# Substitutions in a nanobody against a YokE-like PH domain-containing protein

Our target is a YokE-like PH domain-containing protein from Bacilli bacterium: MLVIIREELLKRVIKKNHLDPNSIMYKGVAFYQDHNITFLYVITPEELVLSDGKKINKKINLDLISEISIKQIDDLTYEVFICDKQKQIQERFILLDFEEFDKFFEGFKKSDFE

Our starting nanobody, numbered sequentially along its chain, is: QVQLQESGGGLVQAGGSLRLSCAASGSTDGILAVGWYRQAPGKEREFVATIYYNGRLKYADSVKGRFTISRDNAKNTVYLQMNSLKPEDTAVYYCAVLSAGRGGTGPLERYWGQGTQVTVSS

The two are predicted to dock like this:
Amino acid sequence: MLVIIREELLKRVIKKNHLDPNSIMYKGVAFYQDHNITFLYVITPEELVLSDGKKINKKINLDLISEISIKQIDDLTYEVFICDKQKQIQERFILLDFEEFDKFFEGFKKSDFE
Amino acid sequence: QVQLQESGGGLVQAGGSLRLSCAASGSTDGILAVGWYRQAPGKEREFVATIYYNGRLKYADSVKGRFTISRDNAKNTVYLQMNSLKPEDTAVYYCAVLSAGRGGTGPLERYWGQGTQVTVSS
Repeated sequence: MLVIIREELLKRVIKKNHLDPNSIMYKGVAFYQDHNITFLYVITPEELVLSDGKKINKKINLDLISEISIKQIDDLTYEVFICDKQKQIQERFILLDFEEFDKFFEGFKKSDFE
Repeated sequence: QVQLQESGGGLVQAGGSLRLSCAASGSTDGILAVGWYRQAPGKEREFVATIYYNGRLKYADSVKGRFTISRDNAKNTVYLQMNSLKPEDTAVYYCAVLSAGRGGTGPLERYWGQGTQVTVSS
């Protein structure tokens, strides 16, 4: 019933994005509401990778991120906004369990869009 | 595309226990979260507990310490163990899933069971 990130999906994401599996610090499930598509986020020492291993393959250099903001959407989901040092939104997506994601980005400046 | 069947409801005295089951069938390989909700007569449906794909658990404050959510993936089943039941726990209990469809990359969709009645007598 509950899937701990499907192995085939993770393998596809790793291959498509040329990731070193041993460098992965965190991974989890995210989705884009506008495209109605679910994908993985993968955190390495250098990058935040957003990928389904097919149509979505984005990499964000962690050194360019200055702020992460959240907005709770419902009982299960949070919208996340990632901003650069010029306070421009570089990415937005939805997480089911923001607390695990937030642990890695503790210390980043936050703003609440509520 | 996901069918849910709740079971285990019934009549129990205050202080008693019940275990609810939620069995899932159909396209279950994309399920990311399974939750329990409840609705008492004349009230809005309220969140009770959720188990996420990564094993994390969340509980409503009103049930913490008394209710436990768990899973058996081999049986495609999620359980709600309800201990120290109170009359105010009386409600229809619904199982709900949030699914990303087959392969885990599709649209997020929520599916509901038909509910099971829990009645706690004083």

Every structure and binding outcome here is a computational prediction, and none comes from an assay.

1. If R to K at position 110 is introduced in CDR3, the predicted verdict for binding is essentially no change. The arginine forms salt bridges with target D74 and D75 and rests against L76, whereas lysine only grazes L76. Binder Y37 also loses its hold on target D75. These contacts seem dispensable here, and the starting design remains the reference, our best design so far.

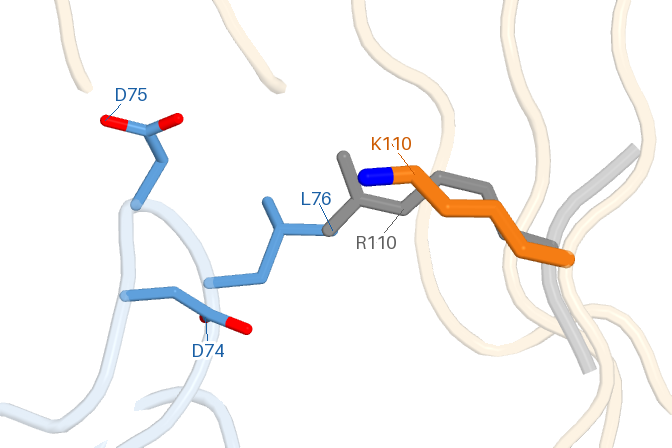
R to K at position 110, with the old side chain in gray, the new one in orange, and target D74, D75 and L76 in blue. Only one of the repeated predictions is pictured each time, with dashes for its possible hydrogen bonds; some don't hold up in repeat predictions, and the text doesn't count them.

2. Under T to G at position 105, the interface is predicted to become weaker. This CDR3 threonine lies against target L9 and pairs its backbone with that of T38. The glycine variant cannot be placed reliably, so we can only infer that removing the side chain costs packing or leaves the loop too flexible.

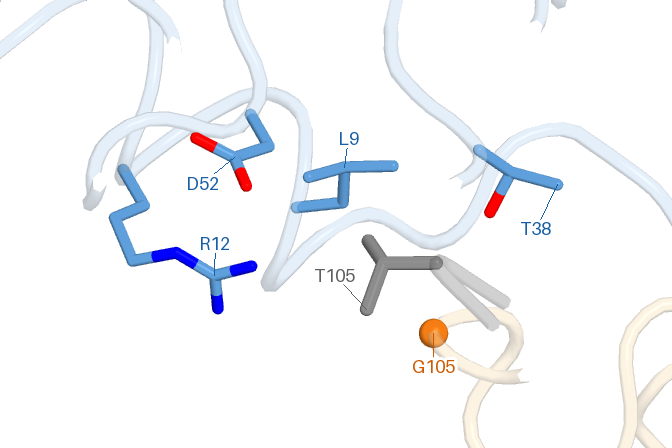
T to G at position 105, with target L9, R12, T38 and D52.

3. In silico, G to R at position 104 should lower affinity for the target. The glycine, also in CDR3, just brushes target R6, L9 and T38. No dependable binding geometry emerges with arginine, though a bulky, positive side chain beside target R6 is a plausible difficulty.

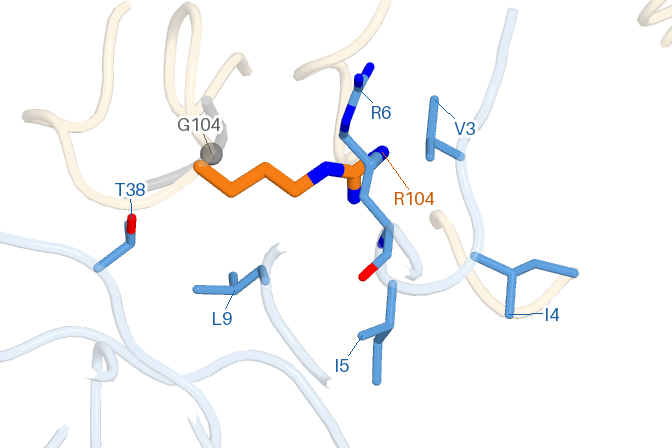
G to R at position 104, with target V3, R6, L9 and T38.

4. With Y to F at position 53 and P to F at position 107, the predicted grip on the target loosens sharply. In CDR2, Y53 nestles against target I5, G28, V29 and L96 and hydrogen-bonds to the V29 backbone, while P107 in CDR3 meets target N36. The variant gives up both a hydroxyl and proline's backbone restraint, but its placement is uncertain and we cannot separate the effects.

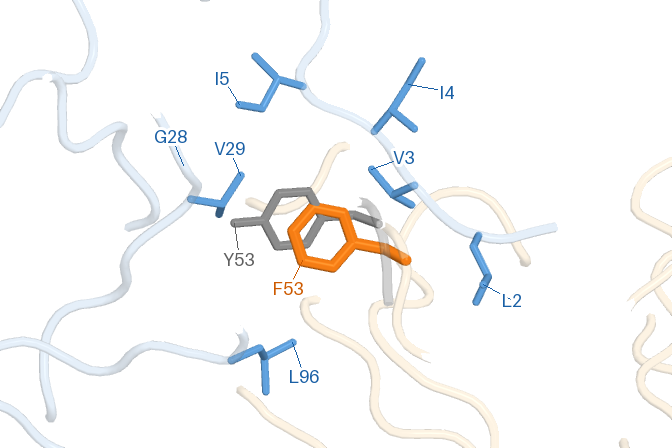
Y to F at position 53, with target I5, G28, V29 and L96.

5. With G to T at position 103, the modelled grip is no tighter or looser than before. This CDR3 glycine skims target R6 and L9, and threonine skims only R6. The added side chain appears to find little to engage, so the reference stays.

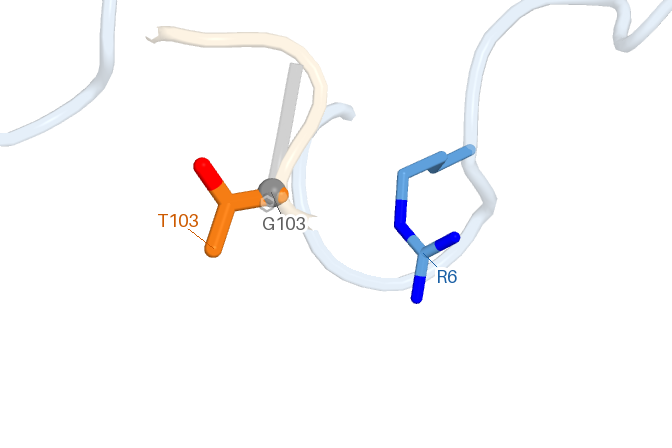
G to T at position 103, with target R6.

6. All told, the variant with V to A at position 34 and N to H at position 54 is predicted to bind more strongly. In CDR1, valine sits against target M1 and L2, while alanine scarcely reaches M1. In CDR2, histidine keeps asparagine's hydrogen bond to target D97 and adds packing against it. Binder N73 also gains a backbone hydrogen bond with target M1. Either the histidine ring or extra room for the target's N-terminus could be helping, and both substitutions enter the new reference.

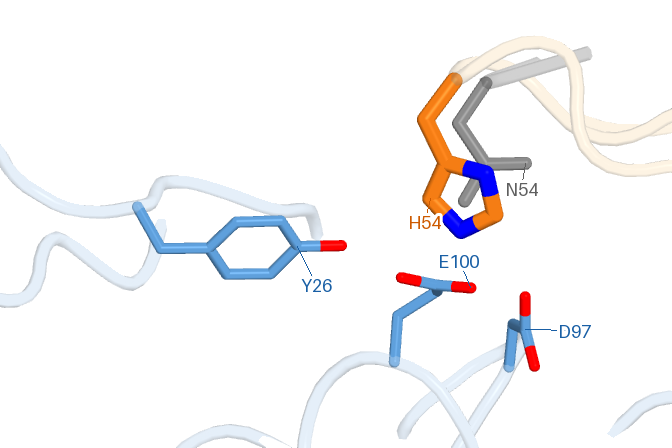
N to H at position 54, with target Y26, D97 and E100.

7. If L to I at position 32 and R to S at position 110 are introduced, the computed verdict is severe impairment. Leucine in CDR1 touches target V29 and L96, but isoleucine, which branches closer to the backbone, keeps only L96. Serine makes no lasting contact where arginine paired with target D74 and D75. The first trial lost those salt bridges without penalty, so their loss alone is an unlikely explanation.

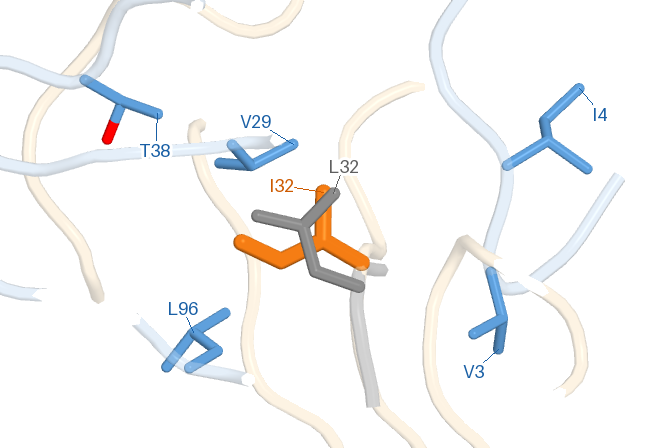
L to I at position 32, with target V29, T38 and L96.

8. Under Y to L at position 52, the modelled interface becomes stronger. The CDR2 tyrosine contacts target L76, L96 and D97, and leucine retains L96 and D97. Framework F47 now covers target L76, and framework D72 gains a backbone hydrogen bond with target M1, although binder R110 loses its salt bridges. Perhaps the smaller side chain lets the surfaces settle together more comfortably. We carry L52 into the reference.

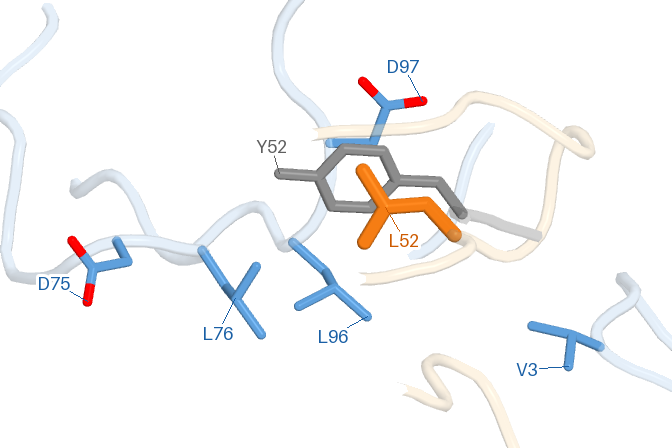
Y to L at position 52, with target L76, L96 and D97.

9. In silico, L to M at position 108 should raise affinity for the target. Leucine at this CDR3 site leans on target F31. Methionine keeps that contact, reaches target T38 and forms a backbone hydrogen bond with H35. Elsewhere, binder Y53 gains a hydrogen bond to the target L96 backbone, and binder R110 recovers its salt bridge with target D74. A flexible, unbranched side chain may follow this surface better, and M108 joins the reference.

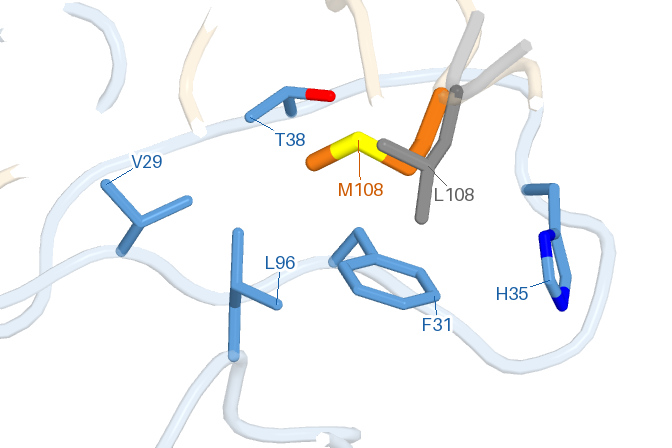
L to M at position 108, with target F31, H35 and T38.

10. With G to D at position 104, the predicted grip loosens. Glycine lightly touches target L9 and T38, whereas aspartate lies against R6 and forms a salt bridge with it. Meanwhile, binder Y53 loses its hydrogen bond to target L96. Since both a positive and a negative residue fare worse here, the loop probably depends on glycine's small size or backbone freedom.

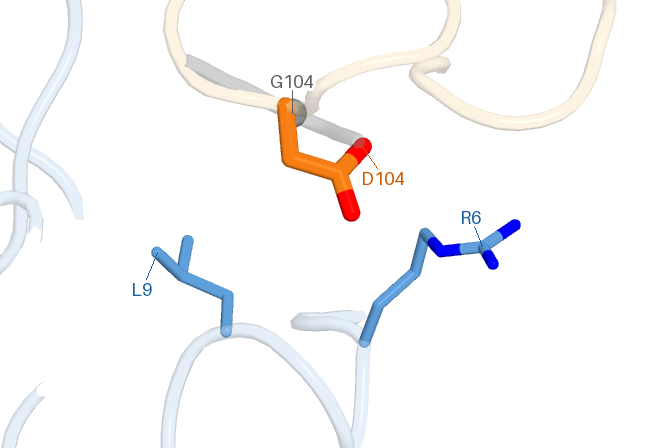
G to D at position 104, with target R6 and L9.

11. With I to T at position 51 and G to K at position 104, the computed grip is far looser than before. In CDR2, threonine trades a glancing contact with target V3 for packing on L2. Lysine brings its positive charge against target R6, and binder L52 and Y53 lose contact with target L96 and I4, respectively. That fits a preference for glycine at 104, though the threonine may share the cost.

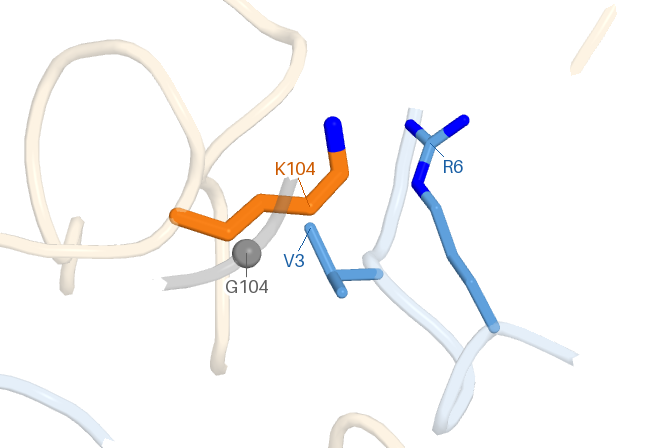
G to K at position 104, with target V3 and R6.

12. All told, the variant with T to L at position 105 and P to N at position 107 is expected to bind much more weakly. Leucine keeps threonine's contacts with target L9 and D52 and adds packing on T38 and F39, but loses the backbone hydrogen bond with T38. Asparagine only skirts target H35 through T38, where proline sat against N36. Extra packing apparently cannot make up for a disturbed loop, whichever substitution disturbs it.

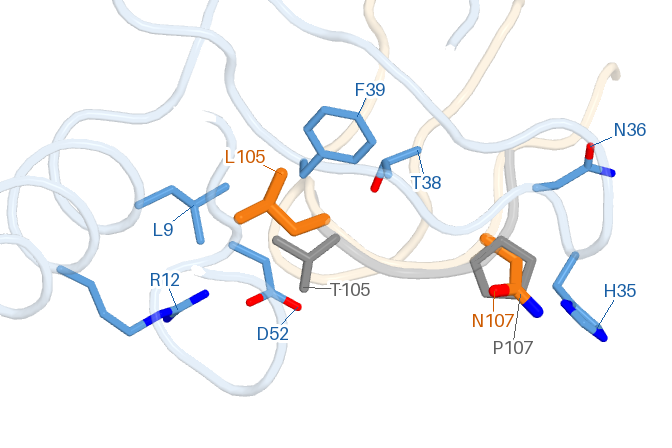
T to L at position 105 and P to N at position 107, with target L9, N36, T38, F39 and D52.

13. If G to S at position 106 is introduced, the predicted verdict is a large impairment. The backbone of this CDR3 glycine hydrogen-bonds to both the backbone and side chain of target T38. Serine loses that bonding and keeps only a faint contact with target N36, while binder L52 comes away from target L96. Even a small side chain seems incompatible with the loop's close approach.

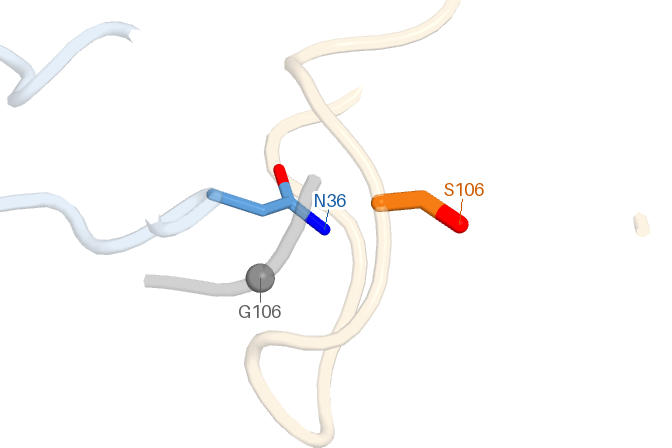
G to S at position 106, with target N36 and the old binder superimposed on the new pose.

14. Under G to L at position 103 and P to R at position 107, the modelled interface becomes far weaker. Leucine settles against target L9 and V29, where glycine hardly reached L9. Arginine exchanges proline's packing on target N36 for a hydrogen bond to the H35 backbone. The binder also shifts, and its Y53 leaves target I4 and I5. That displacement may outweigh the new contacts, but we cannot assign it to either substitution.

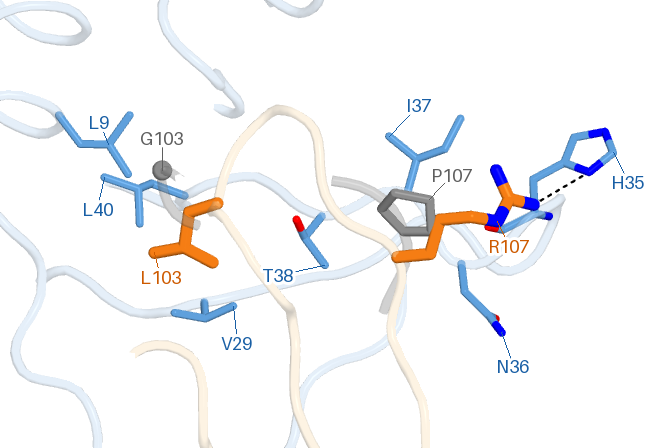
G to L at position 103 and P to R at position 107, with target L9, V29, H35 and N36.

15. In silico, H to N at position 54 together with G to H at position 104 should greatly lower affinity. The restored asparagine keeps the hydrogen bond to target D97 but gives up the packing. Histidine at 104 meets target V3, replacing glycine's light contacts with L9 and T38, and binder Y53 loses its contact with target I4 and its hydrogen bond to L96. Both substitutions may contribute.

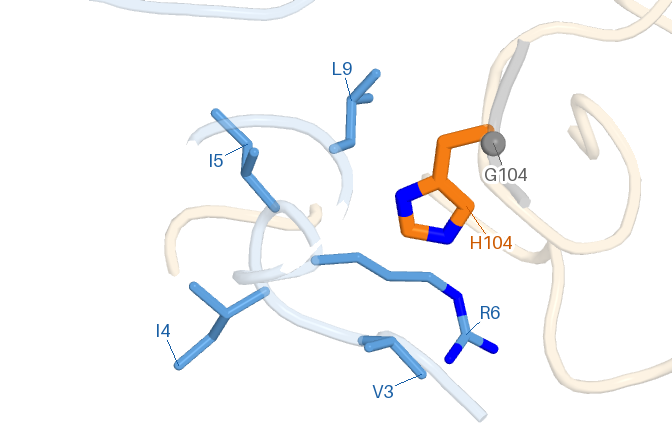
G to H at position 104, with target V3, I4, R6 and L9.

16. With L to I at position 32 and Y to W at position 53, the predicted grip loosens markedly. This time isoleucine keeps target V29 and adds L96. Tryptophan reaches target K27 and D97 but leaves L96 and lacks tyrosine's hydrogen bonds to the V29 and L96 backbones. Neighbouring binder H54 loses its hydrogen bond to target D97 as well. The larger ring may upset this polar network, although isoleucine remains a suspect too.

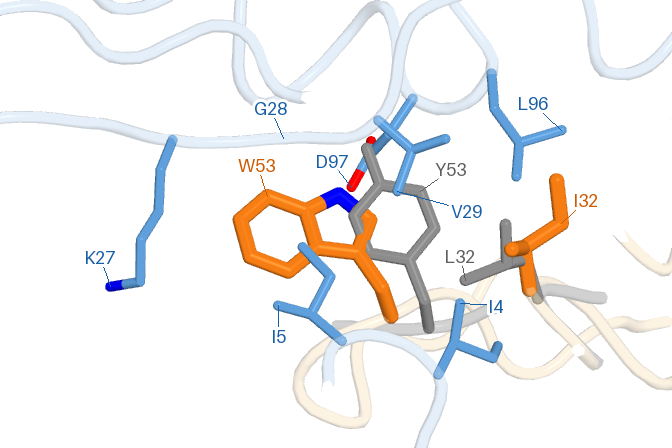
L to I at position 32 and Y to W at position 53, with target K27, V29, L96 and D97.

17. With R to F at position 56, the computed grip is about as tight as before. The CDR2 arginine forms salt bridges with target D97 and E99, whereas phenylalanine rests on Y26 and E100. Binder H54 exchanges its hydrogen bond to target D97 for contacts with Y26 and K27. The new packing seems to offset the lost charge pairing, and the reference keeps R56.

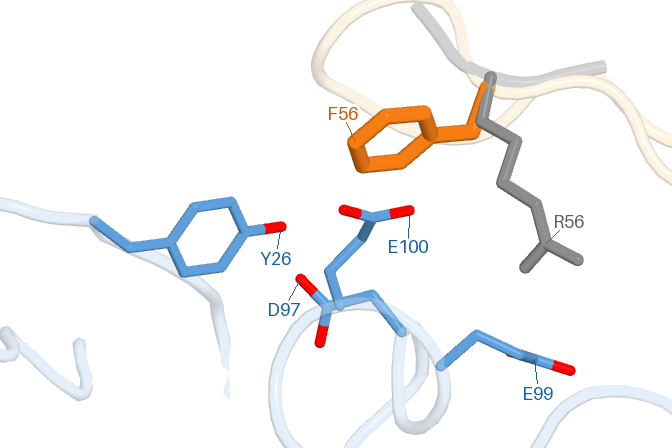
R to F at position 56, with target Y26, D97, E99 and E100.

The best design overall comes from trial 9 and is predicted to bind far better than the start. It carries V to A at position 34, Y to L at position 52, N to H at position 54 and L to M at position 108.

Its sequence is: QVQLQESGGGLVQAGGSLRLSCAASGSTDGILAAGWYRQAPGKEREFVATILYHGRLKYADSVKGRFTISRDNAKNTVYLQMNSLKPEDTAVYYCAVLSAGRGGTGPMERYWGQGTQVTVSS

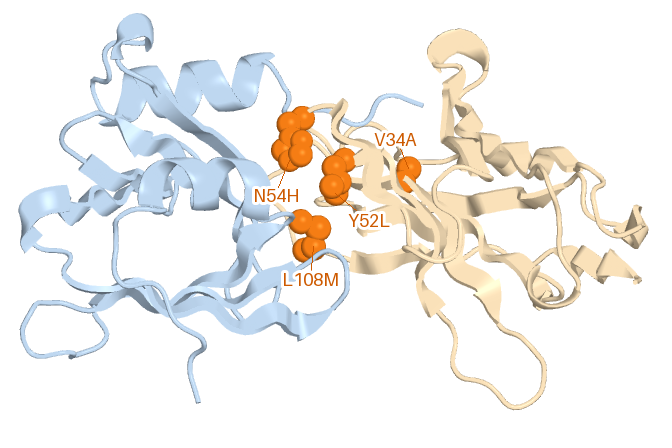
The final complex, with the target in pale blue, the binder in pale orange and the side chains that differ from the start as orange spheres.

So what does this target want from a binder? In CDR3, the predictions favor a loop whose backbone hydrogen-bonds to target T38 and H35, with glycine at 104 and 106, threonine at 105, and a flexible, hydrophobic methionine at 108 against target F31. Proline at 107 looks worth keeping, although its replacements all come paired with other substitutions.

In CDR2, they favor a compact leucine at 52 against target L96 and D97, and a tyrosine at 53 that both packs and hydrogen-bonds to the target backbone. As with leucine at 32 in CDR1, the case for that tyrosine rests on paired trials. Histidine at 54 and alanine at 34 are favored together, in a design where CDR1 and the framework hold the target's N-terminus.

The predictions are more relaxed about charge pairing, tolerating phenylalanine at 56 and lysine at 110, and they also accept threonine at 103. What they chiefly advise against is adding a side chain at 104 or 106, even one that gains a salt bridge, or trading hydrogen bonds to the target backbone for extra bulk.